Mutating a nanobody against a DUF2218 protein from Nonomuraea

The target is a DUF2218 domain-containing protein from Nonomuraea, and the sequence used here may be just one domain of it. The site is a group of β-strands and their neighboring loops, with a mix of hydrophobic, polar and charged side chains.

Target sequence: MLRSTAHVATDRPERYAKQLVSHLGHKAAAEHTGSGCATITFRSGACSLRSSQGVLVLVVEAADLDALGGVQDVVTRHLLRFAAHEELHVDWTGSRR

The binder is a 120-residue nanobody with this starting sequence: EVQLVESGGGLVQAGGSLRLSCAASGFTISDSAATWYRQAPGKEREWVAAITSVGGTNYADSVKGRFTISRDNSKNTVYLQMNSLKPEDTAVYYCNVLVVLYDGTIRDYWGQGTQVTVSS

The two are predicted to dock like this:
């Protein structure tokens, strides 16, 4: 199981977390796992998220690099679209070739 | 044992500067996000600033332009540079670090705090 993490600095971490769960929950199972925490499960992997003031933490897990990249891309594209008026930087770290 | 220790607080006149440090031991903060909070007597804890593992920063409106959060991963330490201090900044300042554990869960650690007192 490969894992990648991103920490996104933002004034609106809870807003973006809710938007990710809402929009991606139509195509993937989403489950709240605690205060400020949720997991979105895709066919090819999963994304766990934690909102805290000032930062959104994203943890992506998948069985291989192609699947990992796919989940990373879906989450990143949606997050950047939600933040059209704010310049977010999503930098993934962790498992790599 | 895992610890976060804040230091650098003290008494300073309005308009002055202080630099707070948050040193981690028992774990490595290089892949973690870190935040500063503060709490004045009789008030709720208030978020101040956050820094990501790659150096992205964010600040509460009340401190923007006056405070700077930074990190030095070689020293396992996060800093808060506080300039143009006001009496309203008087509080105990706490650091918080969000750590992704080996099982993928996210856990936070808190320091015990350092007192900052700004006199008029």
């Amino acid at each position: 199981m490969l894992r990648s993490t991103a920490h996104v600095a933002t004034d609106r971490p809870e807003r973006y977390a809710k938007q990710l769960v809402s929009h991606l929950g139509h195509k993937a199972a989403a489950e709240h796992t605690g205060s400020g925490c949720a997991t979105i499960t895709f066919r090819s992997g999963a994304c766990s998220l934690r909102s805290s003031q000032g930062v959104l933490v994203l943890v992506v897990e998948a069985a291989d690099l192609d699947a990992l990249g796919g989940v990373q891309d879906v989450v990143t594209r949606h997050l950047l679209r939600f933040a059209a008026h704010e310049e977010l930087h999503v930098d993934w770290t962790g498992s790599r070739r | 044992e895992v610890q976060l220790v804040e230091s650098g607080g003290g008494l300073v006149q309005a308009g002055g500067s202080l630099r707070l440090s948050c040193a981690a031991s028992g774990f490595t903060i290089s892949d973690s996000a870190a935040t500063w909070y503060r709490q004045a007597p009789g008030k709720e804890r208030e978020w101040v600033a956050a820094i990501t593992s790659v150096g992205g920063t964010n600040y509460a409106d009340s401190v923007k332009g006056r405070f700077t959060i930074s990190r030095d991963n070689s020293k396992n330490t996060v800093y808060l540079q506080m300039n143009s201090l006001k009496p309203e900044d008087t509080a105990v300042y706490y650091c918080n670090v969000l750590v992704v554990l080996y099982d993928g869960t996210i856990r936070d650690y808190w320091g015990q705090g350092t007192q900052v007192t700004v006199s008029s």

All structures and outcomes here are computed, so experiments might show different effects on binding. Residues are numbered sequentially along each chain, not by an antibody scheme. Each variant is compared with the parent sequence, meaning the best design up to that point.

At the start, the binder's CDR2 loop lies along the target from His7 to Asp11, while CDR3 meets target Arg3, Arg50, Val57 and Val59. Ala33 in CDR1 rests against target His7 and Val55. From the framework, Tyr37 hydrogen-bonds to target Ser52, and Trp47 to the backbone of target Gln53.

1. N58R, in CDR2, gives a large predicted gain. The original asparagine hydrogen-bonds to target Asp11 and the backbone of Thr10. Arginine still packs against Thr10, adds packing and a backbone hydrogen bond at target Ala9, and forms salt bridges with target Asp11 and Glu86. Binder Ser53 also settles against target His7. A long, positive side chain probably suits this spot because it can reach acidic residues on separate loops. This variant becomes the parent sequence.

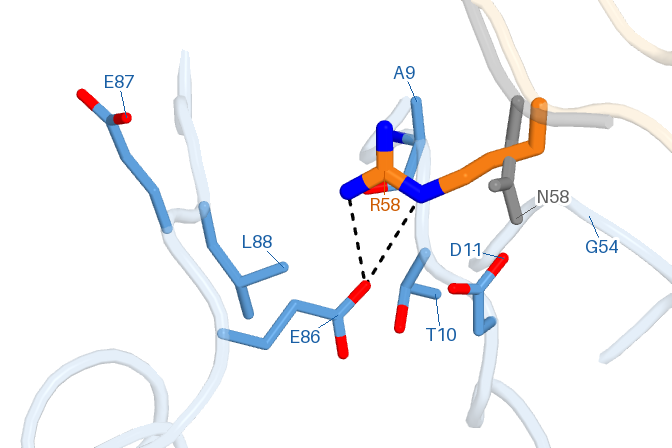
N58R, with the old side chain in gray, the new one in orange and target residues, including Ala9, Thr10, Asp11 and Glu86, in blue. Each close-up shows one of several predicted models, with close polar atoms joined by dashes; the discussion ignores those that don't recur across predictions.

2. With L98I, in CDR3, predicted binding is essentially unchanged. Leucine packs against target Val57, whereas isoleucine only grazes it and the nearby His7, Ser52 and Val55. Elsewhere, binder Asp103 gains a backbone hydrogen bond to target Arg3, and binder Ile106 loses its packing on Val57. These shifts may offset one another. Leu98 stays.

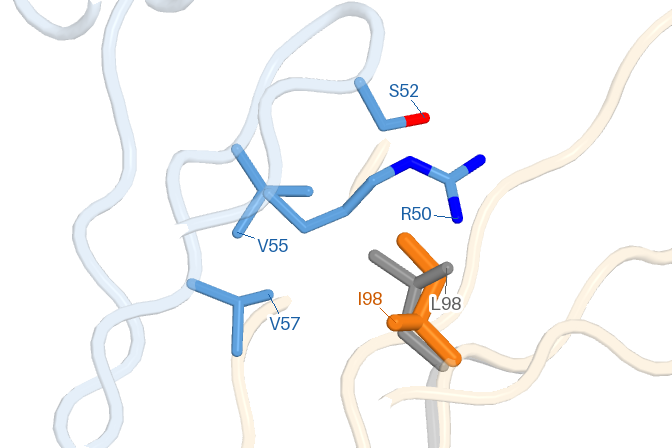
L98I beside target Arg50, Ser52, Val55 and Val57.

3. T52F, in CDR2, is expected to hurt badly. Threonine fits against target His7 and Ala9, but with phenylalanine the complex has no reliable predicted arrangement, so there are no new contacts to inspect. A likely reason is that the ring is too large for a position so close to the target strand. Thr52 is kept.

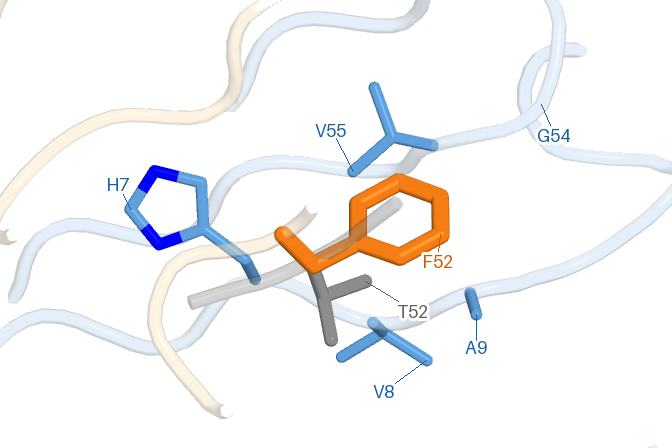
T52F near target His7, Val8 and Ala9.

4. I106V, in CDR3, makes little difference to predicted binding. Isoleucine packs against target Arg50, Val57 and Val59. Valine, shorter by a carbon, lets go of the target valines but stays on Arg50 and adds a backbone hydrogen bond to it, which may make up for the lost packing. The parent sequence is unchanged.

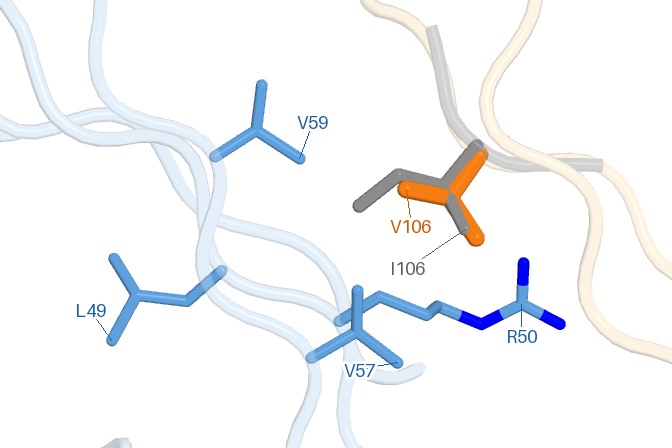
I106V with target Arg50, Val57 and Val59.

5. Y102P, also in CDR3, is computed to be about neutral. Tyrosine and proline both hydrogen-bond to target Arg3 through the backbone. Proline has no amide hydrogen to donate but retains its carbonyl, so the main chain seems to matter more here than the aromatic ring. The mutation is not carried forward.

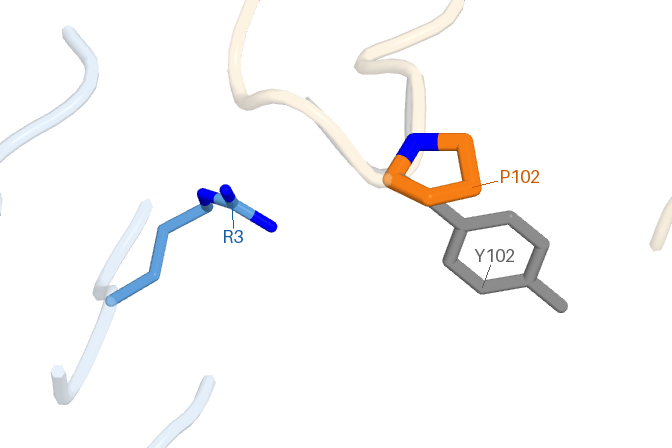
Y102P next to target Arg3.

6. Predicted binding is weaker with S53L, in CDR2. Serine both packs against target His7 and hydrogen-bonds to it. Leucine keeps the packing, but its hydrocarbon side chain cannot supply the bond. That loss probably outweighs the new packing between binder Arg58 and target Asp11. The mutation is dropped.

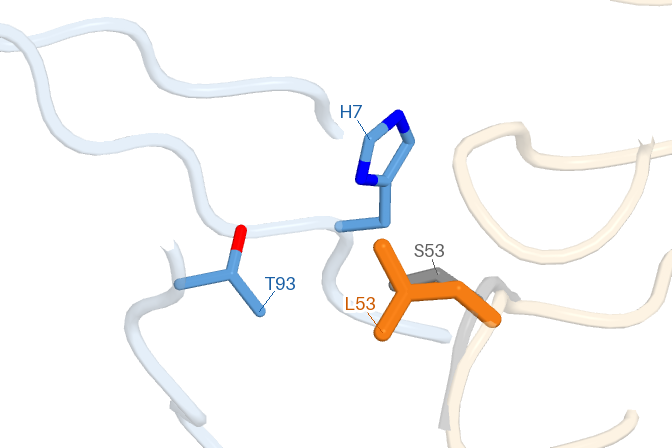
S53L alongside target His7 and Thr93.

7. S53D, at the same position, is expected to help. Like serine, aspartate packs against target His7 and hydrogen-bonds to it, while binder Leu98 loosens from target Val57. These contacts alone do not explain the gain, though a carboxylate may be a better partner for the histidine ring than a hydroxyl is. The parent sequence now carries N58R/S53D.

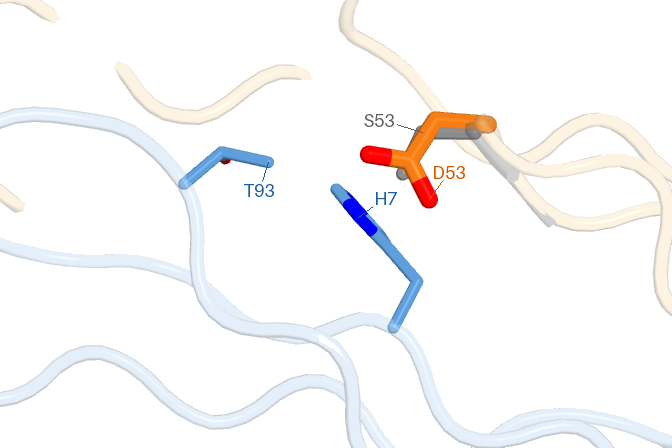
S53D alongside target His7 and Thr93.

8. A50R/R58L/L98S/D108W produces a large predicted loss. In the parent's CDR2, Ala50 sits against target Gly54, and Arg58 pairs with target Asp11 and Glu86. In CDR3, Leu98 lightly brushes the strands, and Asp108 forms a salt bridge with target Arg50. The variant cannot be placed on the target with confidence. Removing those charge pairs and crowding Gly54 with an arginine are plausible causes, but their effects cannot be separated. None of the mutations is kept.

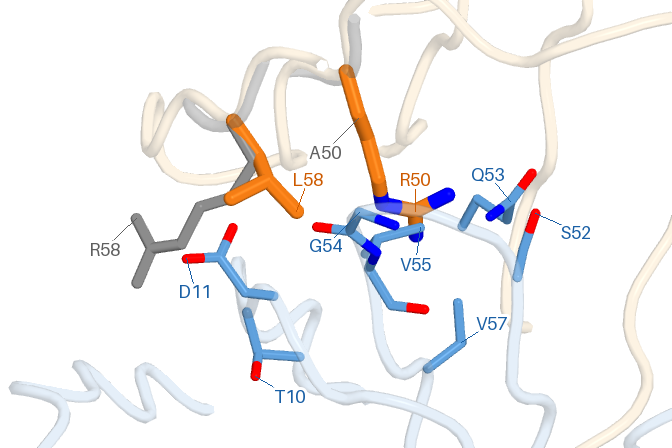
R58L and A50R, laid onto the parent's pose, near target Thr10, Asp11, Gln53 and Gly54.

9. D31N/V54L/R58N/I106S is computed to be strongly unfavorable. In the parent, Asp31 of CDR1 only skims target His7, and Val54 of CDR2 only skims target Asp91. The other mutations are more drastic: Asn58 gives up the charge that pairs with target Asp11 and Glu86, and Ser106 puts a small polar group where isoleucine covers target Val57 and Val59. No dependable binding arrangement emerges. Reversing N58R probably contributes, but the starting design binds in the model with asparagine there, so it may not be the whole cause. The parent sequence stands.

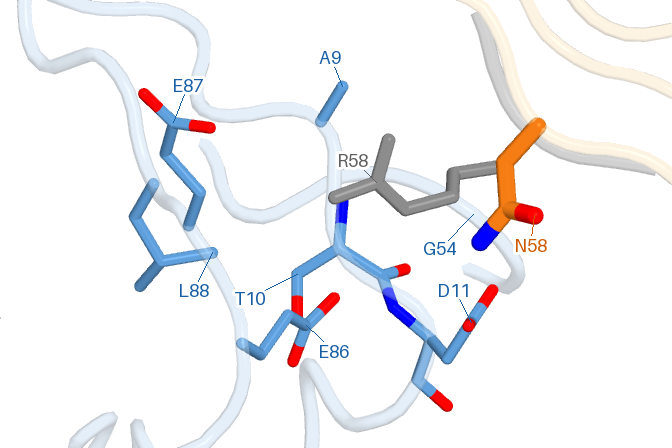
R58N, laid onto the parent's pose, near target Ala9, Thr10, Asp11 and Glu86.

10. V100P, in CDR3, makes predicted binding much weaker. Valine packs against target Val59, while proline loses that contact and makes only a glancing one with target Thr5. Binder Ile106 gains a backbone hydrogen bond to target Arg50, which is evidently not enough to compensate. Besides losing hydrophobic packing, proline may force the loop into a less suitable shape. Val100 remains.

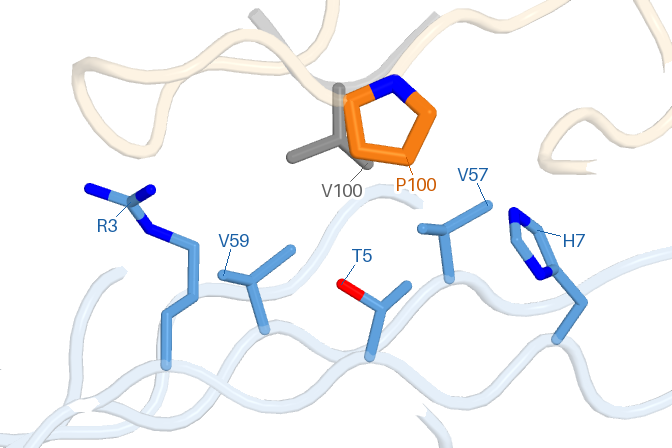
V100P among target Thr5, Val57 and Val59.

11. For T52W/D53N/V54Y/D103E, the predicted loss is large. The parent's Thr52 and Asp53 hold CDR2 against target His7, with Thr52 also on Ala9. Its Val54 is only lightly in touch with target Asp91, as is Asp103 of CDR3 with target Arg3 and Glu61. The variant yields no trustworthy pose. Tryptophan at position 52 is a natural suspect, given the result for phenylalanine alone, but the neutralized position 53 and bulkier position 54 could also matter. The set is discarded.

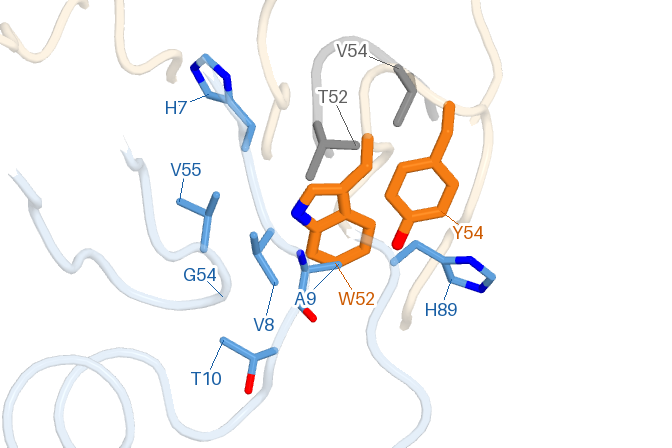
T52W and V54Y near target His7, Val8, Ala9 and His89.

12. V100A, in CDR3, is expected to hurt. Where valine packs against target Val59, alanine scarcely reaches it or Thr5. Binder Leu98 regains packing on target Val57, and Ile106 gains a backbone hydrogen bond to target Arg50, yet the net effect is still unfavorable. Alanine and proline both lose the packing on Val59, which suggests that this contact is valuable. Proline's greater cost may come from its constrained backbone. Valine is again retained.

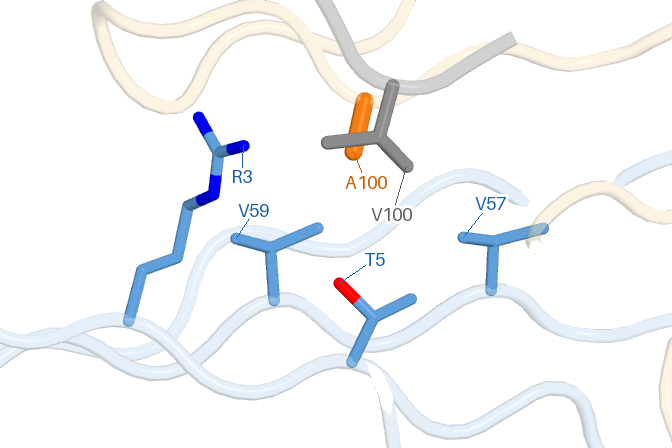
V100A among target Thr5, Val57 and Val59.

13. Y59H, in CDR2, leaves predicted binding about where it was. Neither tyrosine nor histidine makes a lasting contact with the target, even though the position adjoins binder Arg58. Being next to an interface residue in sequence does not put a side chain in the interface. Tyr59 stays.

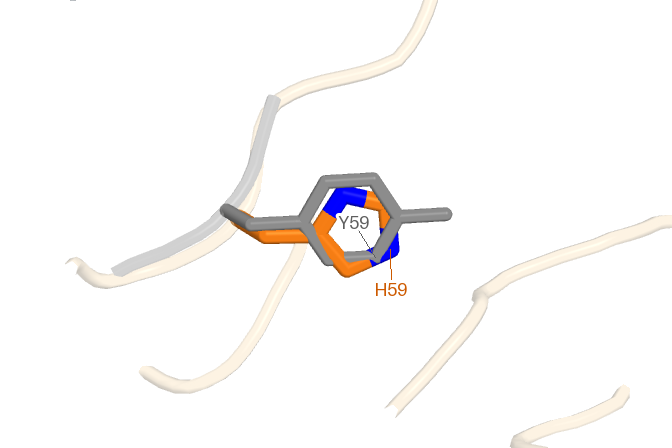
Y59H, with no target residue close enough to be drawn.

14. L98I, now in the parent containing Asp53, again brings no clear predicted gain or loss. This time leucine is the residue that only grazes the strands, and isoleucine packs against target Val57. Binder Asp103 once more gains its backbone hydrogen bond to target Arg3. The reversal from variant 2 suggests that packing on Val57 is marginal and that either hydrophobic side chain serves. The parent sequence does not change.

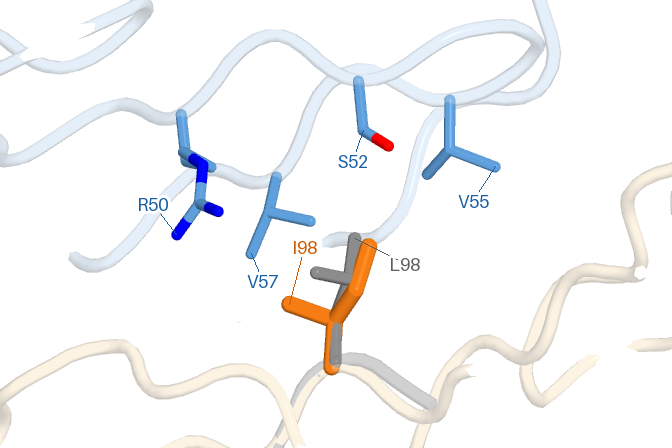
L98I beside target Arg50, Ser52, Val55 and Val57.

15. G56Y/L98I/T105S/I106V is computed to be favorable. In CDR2, Gly56 hardly meets target Ala9, whereas tyrosine reaches target His89, packing against it and forming a hydrogen bond. In CDR3, position 98 remains in light contact with the strands, and position 105 has no persistent contact before or after. Val106 keeps target Arg50 but leaves Val57 and Val59. Binder Arg58 also loses packing on target Gly54. Tyr56 is a plausible source of the gain, since a ring with a hydroxyl suits histidine and L98I and I106V were each neutral earlier. It is never tested alone, however, so the credit belongs to the set. All four mutations enter the parent sequence.

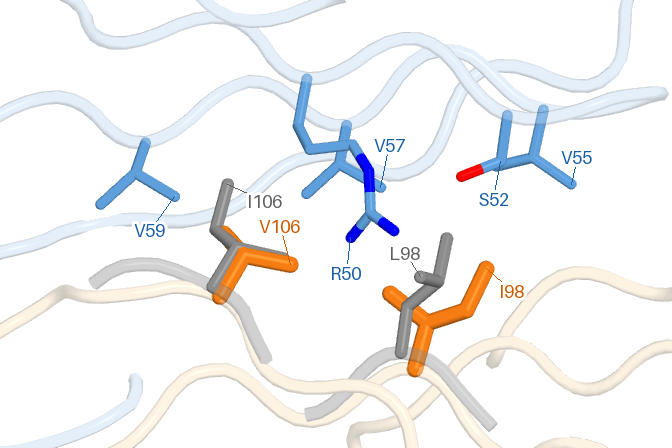
I106V and L98I with target Arg50, Ser52, Val55, Val57 and Val59.

16. Predicted binding is far weaker with D53S/Y56S/I98D/V106L. In the parent's CDR2, Asp53 and Tyr56 pack against and hydrogen-bond to target His7 and His89, respectively. In CDR3, Ile98 lies near target Val57, and Val106 rests on target Arg50. No convincing complex is predicted for the variant. It undoes the favorable S53D, removes the ring that reaches His89, and puts a charge beside a hydrophobic patch. Any of these, or the longer Leu106, could contribute. The mutations are not kept.

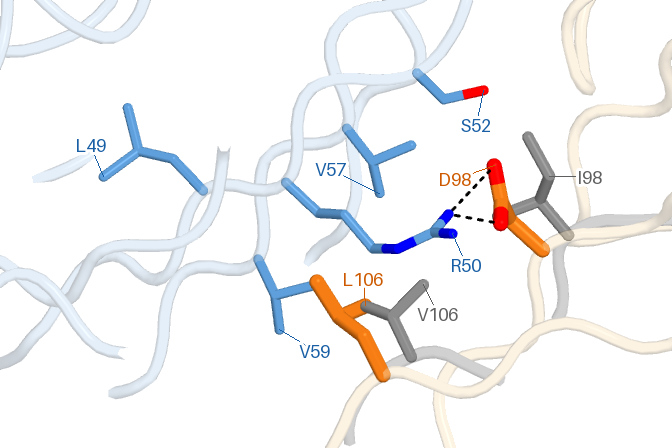
I98D and V106L with target Arg50, Ser52, Val57 and Val59.

The best design overall is variant 15, which carries S53D/G56Y/N58R/L98I/T105S/I106V. Its interface is modelled with confidence, and its predicted binding is much stronger than that of the starting design.

Final sequence: EVQLVESGGGLVQAGGSLRLSCAASGFTISDSAATWYRQAPGKEREWVAAITDVGYTRYADSVKGRFTISRDNSKNTVYLQMNSLKPEDTAVYYCNVIVVLYDGSVRDYWGQGTQVTVSS

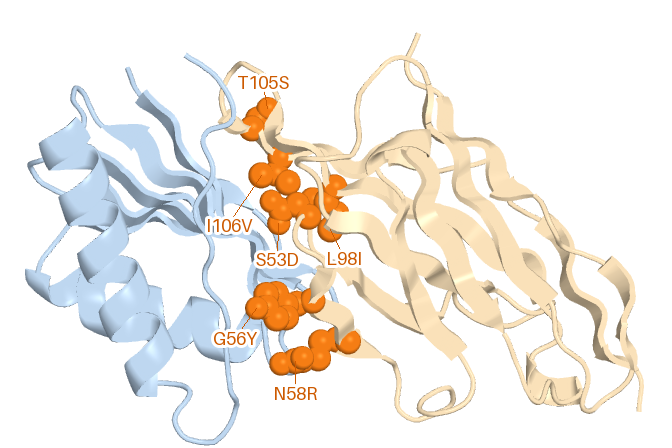
The final complex, with the target in pale blue, the binder in pale orange and the side chains that differ from the start as orange spheres.

Against this target, the predictions favor a CDR2 that matches the chemistry of the strand and loops it covers. The clearest preference is for arginine at binder position 58, reaching target Asp11 and Glu86. Position 53 favors a hydrogen-bond partner for target His7, with aspartate ahead of serine and leucine behind both. Position 52 appears to need a compact side chain such as threonine. Tyrosine at 56, against target His89, is supported only as part of a combination.

In CDR3, the predictions favor valine at 100 against target Val59 and tolerate leucine or isoleucine at 98 and isoleucine or valine at 106. The contact from 102 to target Arg3 relies on the backbone. Binder Asp108 pairs with target Arg50, while Ala33, Trp47 and Ala50 cover target His7, Val55 and the Gln53–Gly54 turn, though none of these binder residues is tested individually. The changes to avoid are an aromatic ring at 52, leucine at 53, alanine or proline at 100, and loss of the arginine at 58. Polar or charged residues at 98 and 106 also look risky, although that evidence comes only from variants with several mutations.